Strand edges and salt-rich surfaces pose an awkward chemical problem: a binder has to displace water from backbone groups and charged side chains, and then give them something as good in return. This site on ketosteroid isomerase from Acrocarpospora combines both with a patch of hydrophobic residues. Every structure and binding outcome here is computed, and none is measured.

Target sequence: MVEDRARGRQALARFYAEEEAYLARAGTDPAAQARLLACFAEDVVIQEAPSLPYGGDWHGHAGVLALMNRLSEVYERATFGDRTVFADGDDVFVLLRSTVRFRASGRELRNIVLQHITFRDGLIASMSPFHWDTHAVVASAGDRAKGTSQDAGGAGDL

Starting design, a 94-residue minibinder: SKDKIDLAIEIFSIAQEALDEALAKNKDLKEDDFFFEVEIFRTPDGKLEVSGIAYATDDDDKRSKFDQAAFDAAFNPKAEDFIKDNPDITIEKS

In silico complex, binder last:
Amino acid sequence: MVEDRARGRQALARFYAEEEAYLARAGTDPAAQARLLACFAEDVVIQEAPSLPYGGDWHGHAGVLALMNRLSEVYERATFGDRTVFADGDDVFVLLRSTVRFRASGRELRNIVLQHITFRDGLIASMSPFHWDTHAVVASAGDRAKGTSQDAGGAGDL
Amino acid sequence: SKDKIDLAIEIFSIAQEALDEALAKNKDLKEDDFFFEVEIFRTPDGKLEVSGIAYATDDDDKRSKFDQAAFDAAFNPKAEDFIKDNPDITIEKS
């Protein structure tokens, strides 16, 4: 139990670092892509709020790739910093401060994200981030985000 | 639930203040150089505990200059007092 908690915390920290690295290269680095995918179970589901430019359900490694490509179109960079982690068995809740720079508008936003994450065998099996201020994200993405289809979400039914 | 979210928000605020206080002790260190990670967990006997740590973002030299004891002294008493004052958080059945 103590070892499982520490392993989950280390896996989470790795994910944030790998996502930062992936976005820093605008999604063009195959090694960064491979390391990021290695954080996820093969049957992972990521649920993004429908109002976001990247809203929808994203399934499997193909879904993760599609989501990360969409994120790299929206964000020029992201930094994942201050966090409070609640671990309750395989369920993890994270209150996270993110700082992002939007590609289209050039705006920066410091936001608080609540994440519900489940782990299986040290890998992320599901993730549902909830933004404290989704309106700020949509507004900061600018009008150019409207030219990108909202229904171009995950690899599934979207 | 709502009580857990309120706890997370307050502990986050306490940690931010503690990090700011610890960083103020060394003018070579800046807020952007560090972030905090706080873990809230239930011990086997059912009680809530907290632990906090600060990480350097990308510089081992800055990490060695960080005063973790100062962070702990600012964080732990306030966080523990807040948890003690919120008994409803301990009633949730797992």

In the starting model, the binder's first strand pairs with the target's strand at D82, R83 and V85, and its acidic side chains reach the target's R5, R9 and R83. The binder's first helix lies over the target's F86, L95 and R97. Each candidate is made from, and compared with, the working design, meaning the best so far.

The predicted outcome for F36->V is a large loss. The binder's F36 sits in the pairing strand, hydrogen bonds through its backbone to the target's D82 and R83, and packs against both. Valine suits a strand but covers much less surface, so the ring may matter. The candidate has no reliable placement in which to check this.

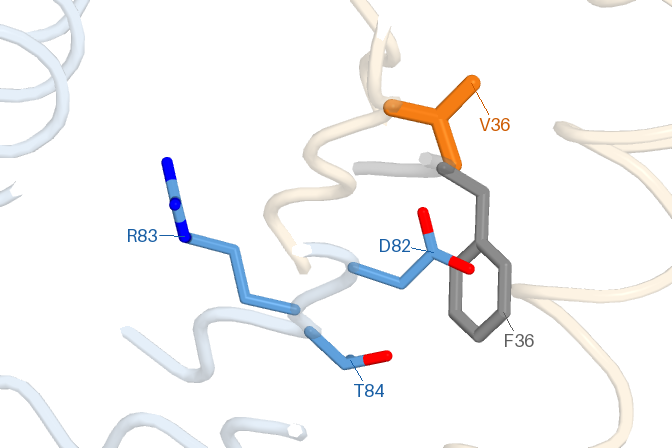
F36->V beside the target's D82, R83 and T84, with the old side chain gray, the new one orange and target residues blue. Only one of the repeated predictions is pictured each time, with dashes for its possible hydrogen bonds; a bond that most other predictions lack is treated as absent in the text.

Under I5->V/F12->K/E37->W, the interface is expected to weaken. On the binder's helix, I5 rests on the target's L114 and F12 on its D82, L95, R97 and I112; on the strand, E37 forms a salt bridge with the target's R83. The candidate trims one hydrophobic group, charges another and removes the acid. Its docking is uncertain, and no substitution can be singled out.

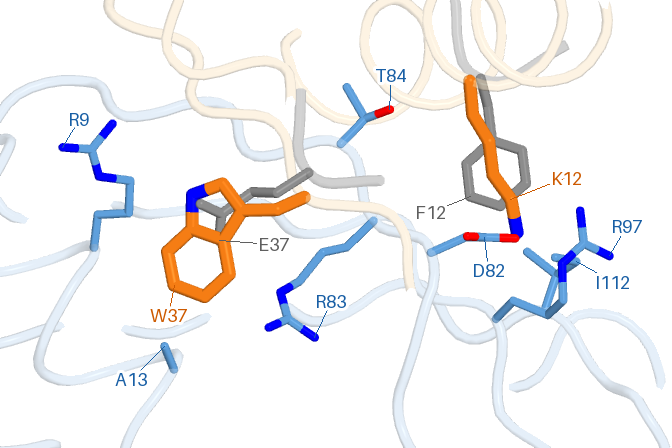
E37->W and F12->K, overlaid on the earlier pose, near the target's R9, D82, R83 and R97.

With L19->V/F35->L/F36->I in place, the target is predicted to be engaged less well. The binder's helical L19 only grazes the target's D82, while F35 and F36 cover the target from G81 to R83. All the replacements are hydrophobic but smaller, which may leave that stretch poorly covered, though the model settles on no clear arrangement.

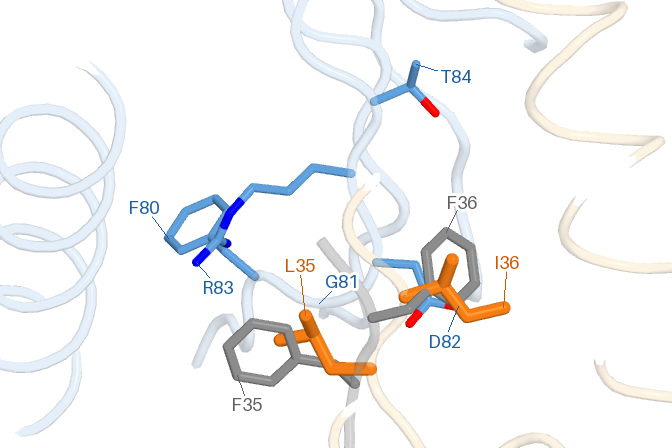
F36->I and F35->L along the target's F80 to T84.

The E37->Y candidate shows sharply reduced binding in the model. The binder's E37 lies against the target's R9 and R83, and tyrosine cannot reproduce its salt bridge to the latter. No dependable complex emerges, but losing an acid between arginines is a plausible cause.

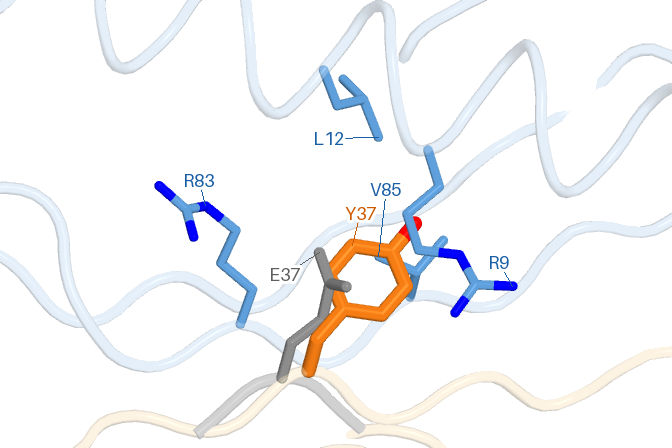
E37->Y near the target's R9, R83 and V85.

Modeling suggests that, upon F12->Y, the binder loses affinity. The added hydroxyl extends a ring already fitted among the target's D82, L95, R97 and I112. It might crowd them or lack a partner, but the pose is too uncertain to tell.

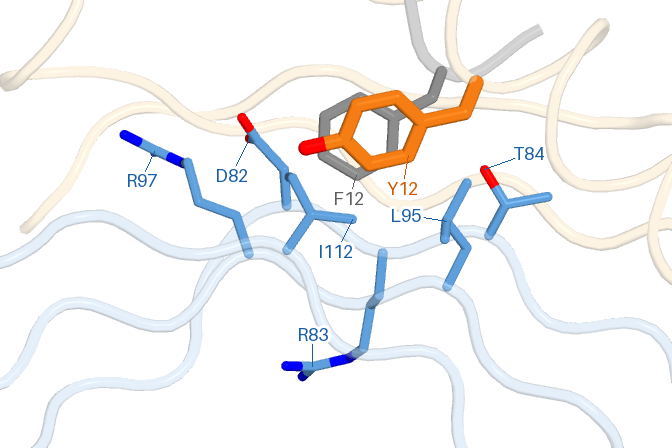
F12->Y among the target's D82, L95, R97 and I112.

For F36->N, the computed result is a heavy loss. Asparagine has the backbone groups needed to pair with the target's D82 and R83, but it is small, polar and less inclined to form a strand. The candidate cannot be placed with confidence, which again suggests that the side chain contributes here.

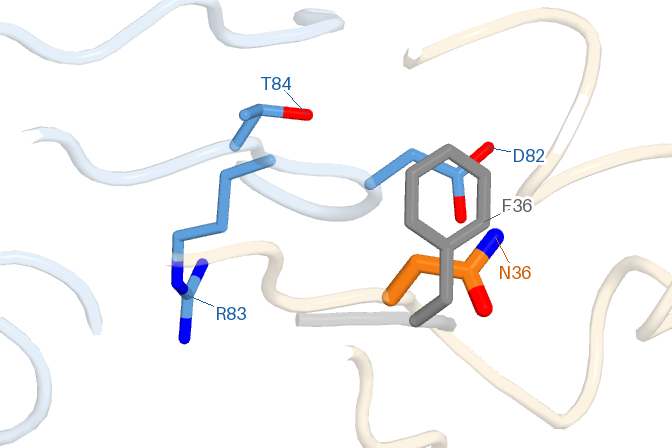
F36->N, superposed on the earlier pose, beside the target's D82, R83 and T84.

Under Q16->R, the modeled interface becomes much stronger. The binder's Q16, on the helix, hydrogen bonds to the target's R97; arginine instead forms a salt bridge with the target's D82. Elsewhere, the binder's K4 gains packing on the target's F86, and its E39 on the target's R9. A long, positive side chain reaching an acid beside the paired strand probably helps secure the helix. This candidate becomes the working design.

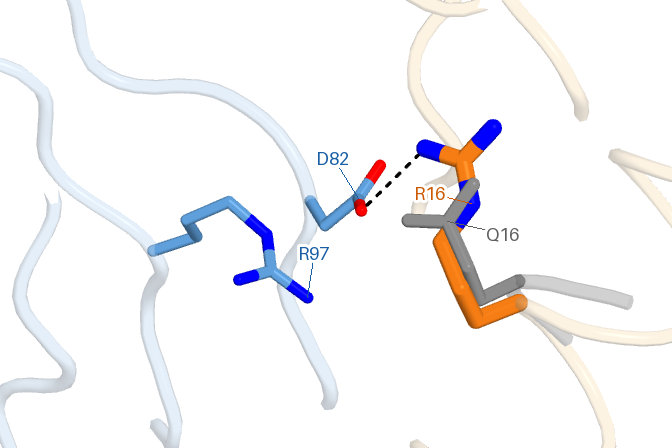
Q16->R with the target's D82 and R97.

With F36->Y/E37->H/I89->V, predicted engagement is far poorer than for the new working design. The binder's F36 acquires a hydroxyl, E37 gives up the charge that now pairs with both R9 and R83 of the target, and I89, in a loop touching the target's F86, is shortened. With no trustworthy pose, their effects cannot be separated.

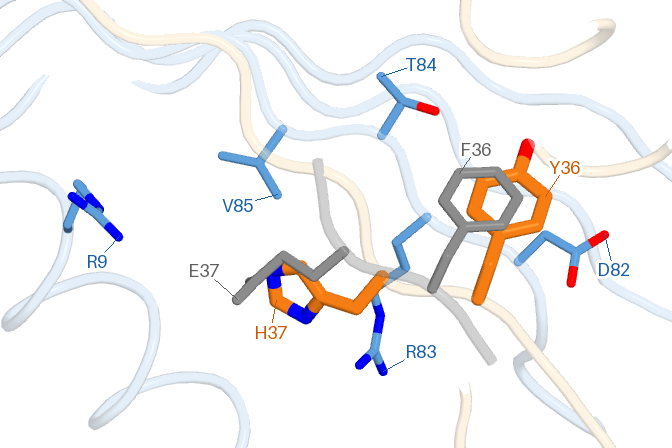
F36->Y and E37->H near the target's R9, D82 and R83.

The F36->R candidate shows greatly reduced predicted binding. A positive charge might seem suited to the target's D82, but this position also lies against the target's R83, and the binder's R16 already pairs with that acid. Repulsion or loss of the ring could be responsible; the binding geometry is unresolved.

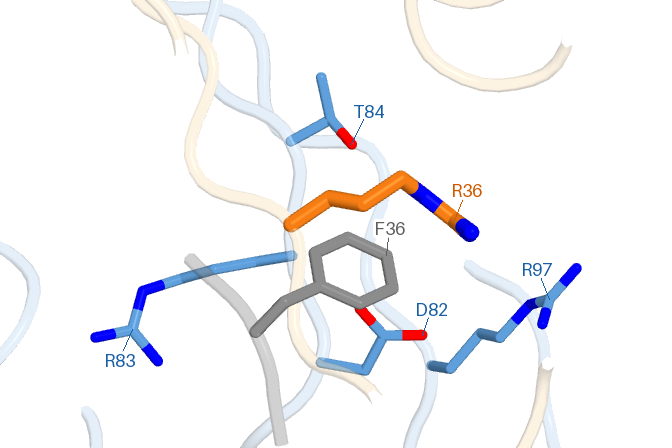
F36->R near the target's D82, R83 and R97.

Upon K4->P, the binder is modeled to lose much of its affinity. K4, at the start of the binder's helix, packs on the target's F86 and D88 and forms a salt bridge with the latter. Proline has neither the reach nor the charge, and it constrains the backbone. Any of these could account for a candidate that finds no convincing fit.

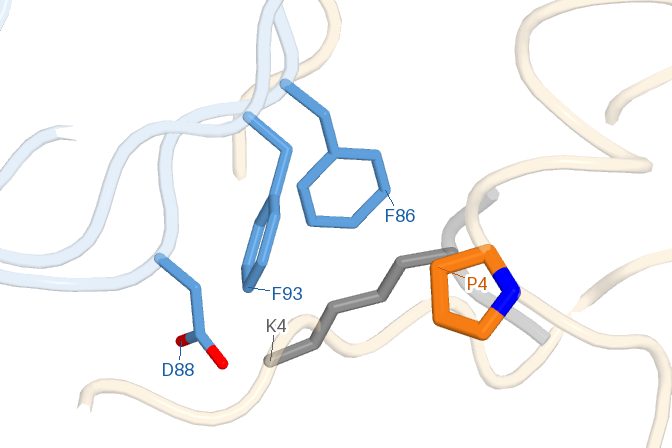
K4->P, laid onto the earlier pose, near the target's F86, D88 and F93.

The predicted outcome for I11->K/I40->L/I89->M is a large loss. The binder's helical I11 brushes the target's T84, and I89 touches its F86. The binder's I40 packs on both while pairing with the backbone of the target's V85 and A87. Charging or reshaping this hydrophobic group may spoil its fit, but the model offers no firm pose to show how.

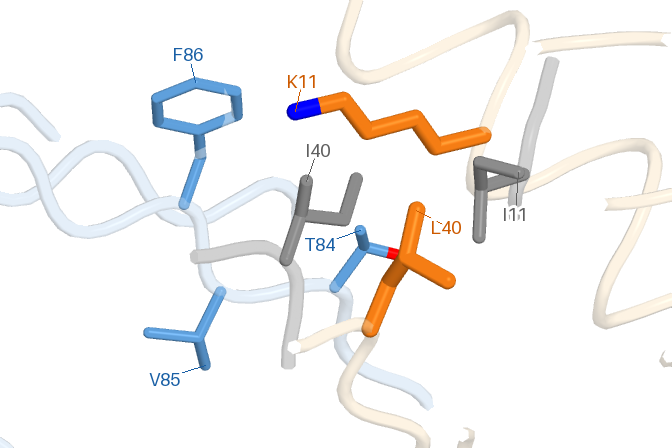
I40->L and I11->K, overlaid on the earlier pose, along the target's T84, V85 and F86.

Under F12->Y/E37->D/I53->L, the interface is expected to become much weaker. Tyrosine at the binder's position 12 has already fared poorly alone. Aspartate keeps the charge facing the target's R9 and R83 but shortens its reach, and I53, in the binder's second strand, has no steady target contact. The placement is unreliable, and this combination cannot tell us whether aspartate itself is tolerated.

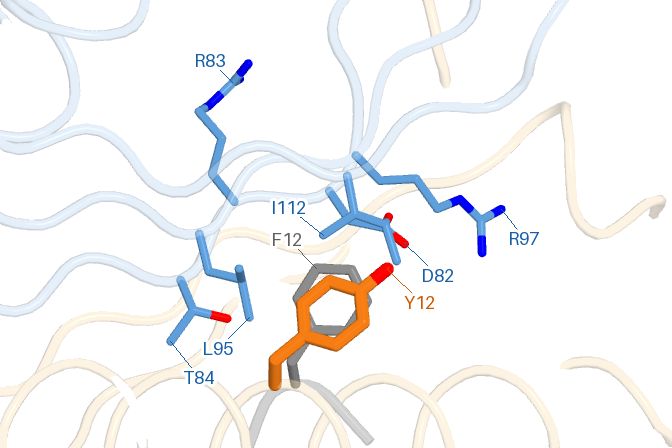
F12->Y near the target's D82, T84, L95 and R97.

With K4->P/I9->L/F12->E, the target is engaged far less well in the prediction, and the pose shifts. The binder's P4 still touches the target's F86 but has no salt bridge to D88, and L9 loses the slight contact that I9 makes with the target's L95. The binder's E12 replaces broad ring packing with a negative charge close to the target's D82. Its E39 picks up the target's V85, while F36 comes off the target's R83. Charge repulsion probably contributes, although K4->P is costly on its own.

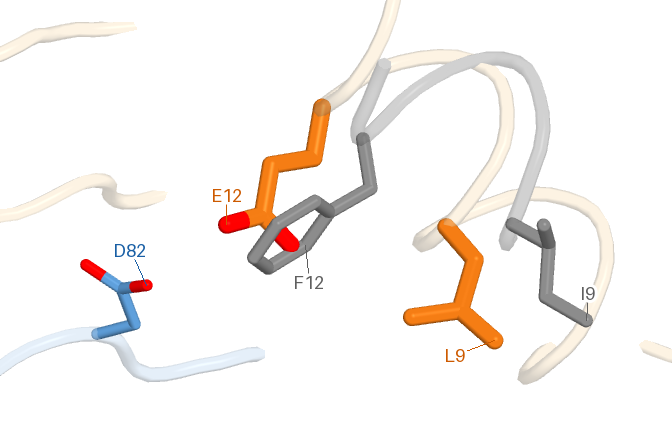
F12->E and I9->L with the target's D82, the old binder laid onto the new pose.

The L19->I candidate shows a steep fall in computed binding. The binder's faint contact from this position to the target's D82 disappears, as does the packing of F12 on the target's D82 and of F36 on its R83. Isoleucine branches close to the backbone and suits a helix less well, so it may disturb how the helix sits. The direct contact is too slight to explain the result.

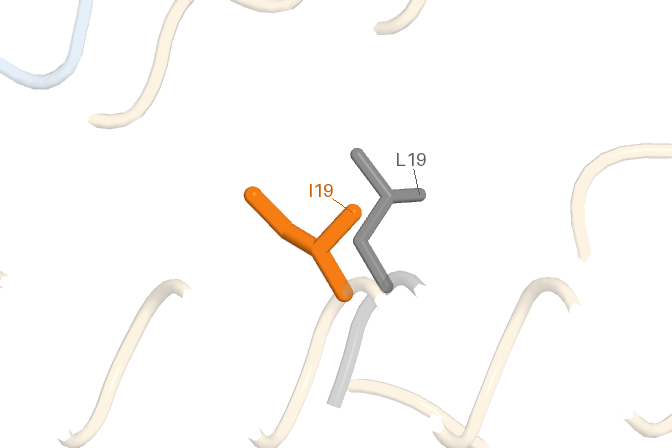
L19->I, with the old binder laid onto the new pose and no target residue close enough to draw.

Modeling suggests that F36->Y by itself costs the binder much of its affinity. The ring is retained, yet the candidate no longer docks convincingly along the target's D82 and R83. Aromatic character alone seems insufficient; the position may need phenylalanine's particular size and nonpolar tip.

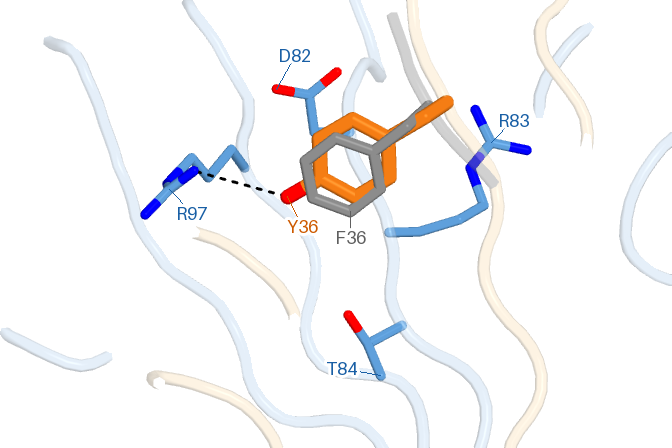
F36->Y beside the target's D82, R83, T84 and R97.

For L19->N, the predicted outcome is a large loss. A short polar group replaces the binder's leucine at the fringe of the target's D82, and the pose is left in doubt. Like valine and isoleucine, asparagine favors a helix less than leucine does, consistent with a role in supporting the binder's own structure.

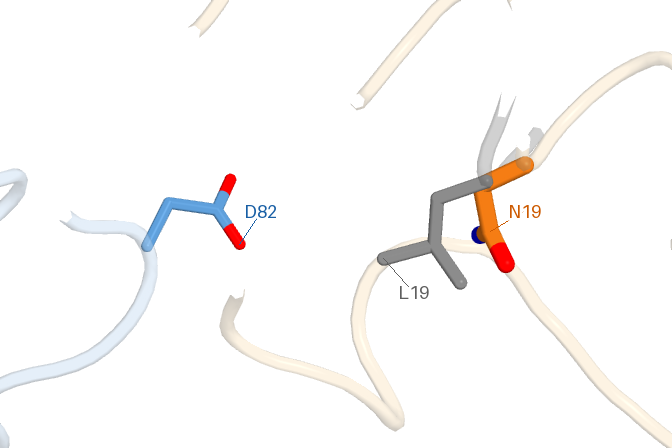
L19->N, superposed on the earlier pose, near the target's D82.

Under I5->L/F12->Q/F41->D, the modeled interface becomes stronger. The binder's position 5 moves from the target's L114 to its F86. Q12 still packs on the target's L95, also rests on T84, and hydrogen bonds to T84, R97 and the backbone of L95. On the binder's strand, D41 turns a packing contact with the target's R5 into a salt bridge. The binder's K4 gains a hydrogen bond to the target's A87 backbone, and the backbone of A8 gains one to the target's T84. Some packing is lost: the binder's F36, V38 and E39 come off the target's R83, T84 and R5, respectively.

A neutral amide can donate and accept hydrogen bonds, which may suit this mixed pocket better than the tyrosine, lysine or glutamate tried there. The acid at position 41 also complements its neighbor. None of the substitutions is tested alone, so the gain belongs to the set, which is carried into the working design.

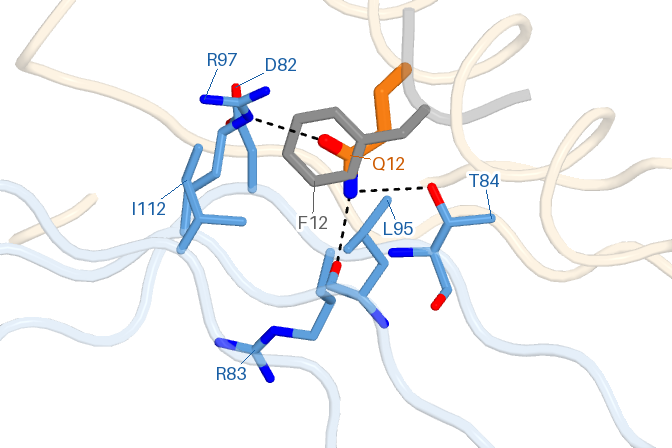
F12->Q among the target's D82, T84, L95 and R97.

With D20->R/F36->V/T57->R in place, the target is predicted to be engaged less well. The binder's position 20 has no steady target contact before or after, while R57, in a loop, gains a hydrogen bond to the target's F80 backbone. V36 keeps the backbone bonds to the target's D82 and R83 and still packs on D82. The binder's helix readjusts: L5 gains the target's L95 and W132, and A8 gains L95, but K4 loses its bond to the target's A87, and I11 and Q12 lose packing on the target's T84 and L95, respectively. Valine can evidently keep the strand paired in this background, and the contacts do not reveal which substitution causes the decline.

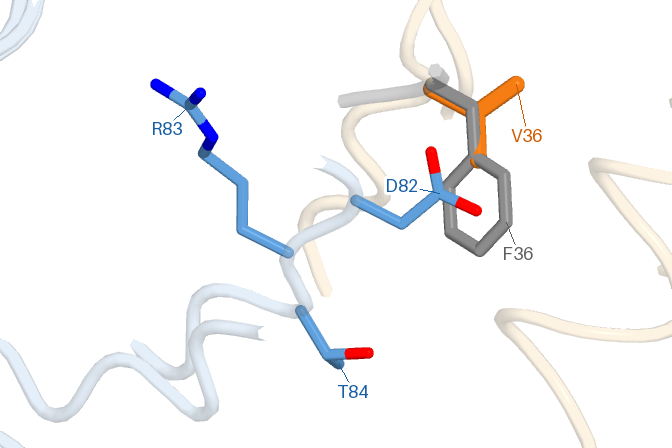
F36->V alongside the target's D82, R83 and T84.

The best design overall carries I5->L/F12->Q/Q16->R/F41->D. It has a confidently modeled interface and is predicted to bind far better than the start.

Final sequence: SKDKLDLAIEIQSIAREALDEALAKNKDLKEDDFFFEVEIDRTPDGKLEVSGIAYATDDDDKRSKFDQAAFDAAFNPKAEDFIKDNPDITIEKS

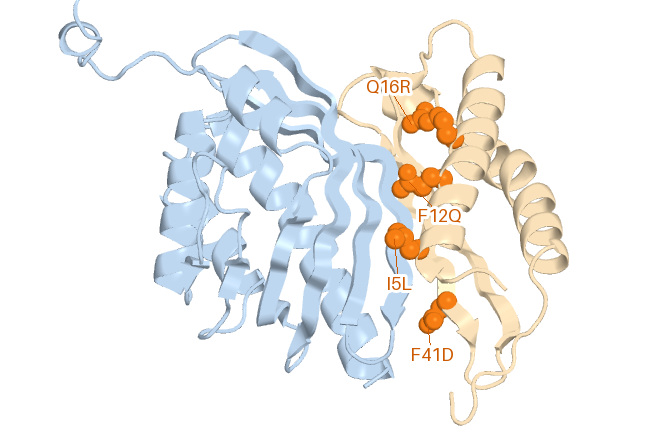
The final complex, with the target pale blue, the binder pale orange and side chains that differ from the start shown as orange spheres.

The predictions favor a binder strand that pairs with the target's D82 to V85 through positions 36, 38 and 40. Phenylalanine is preferred at 36, where every candidate with a replacement fares worse. F35 and I40 supply hydrophobic cover at either end, though neither is varied alone. Acids at the binder's 37, 39 and 41 face the target's R83, R9 and R5, with the most direct support for glutamate at 37.

On the binder's helix, the clearest preference is for arginine at 16, opposite the target's D82. Lysine at 4 and leucine at 19 are worth keeping, and small or aliphatic residues at 5, 8 and 9 cover the target's F86 and L95. Glutamine at 12 is favored in the company of L5 and D41. The predictions argue against proline at 4, tyrosine at 12 or 36, an aromatic in place of E37, and less helix-friendly residues at 19. They also suggest caution with a charge at 12, where the target's D82 and R97 both lie close.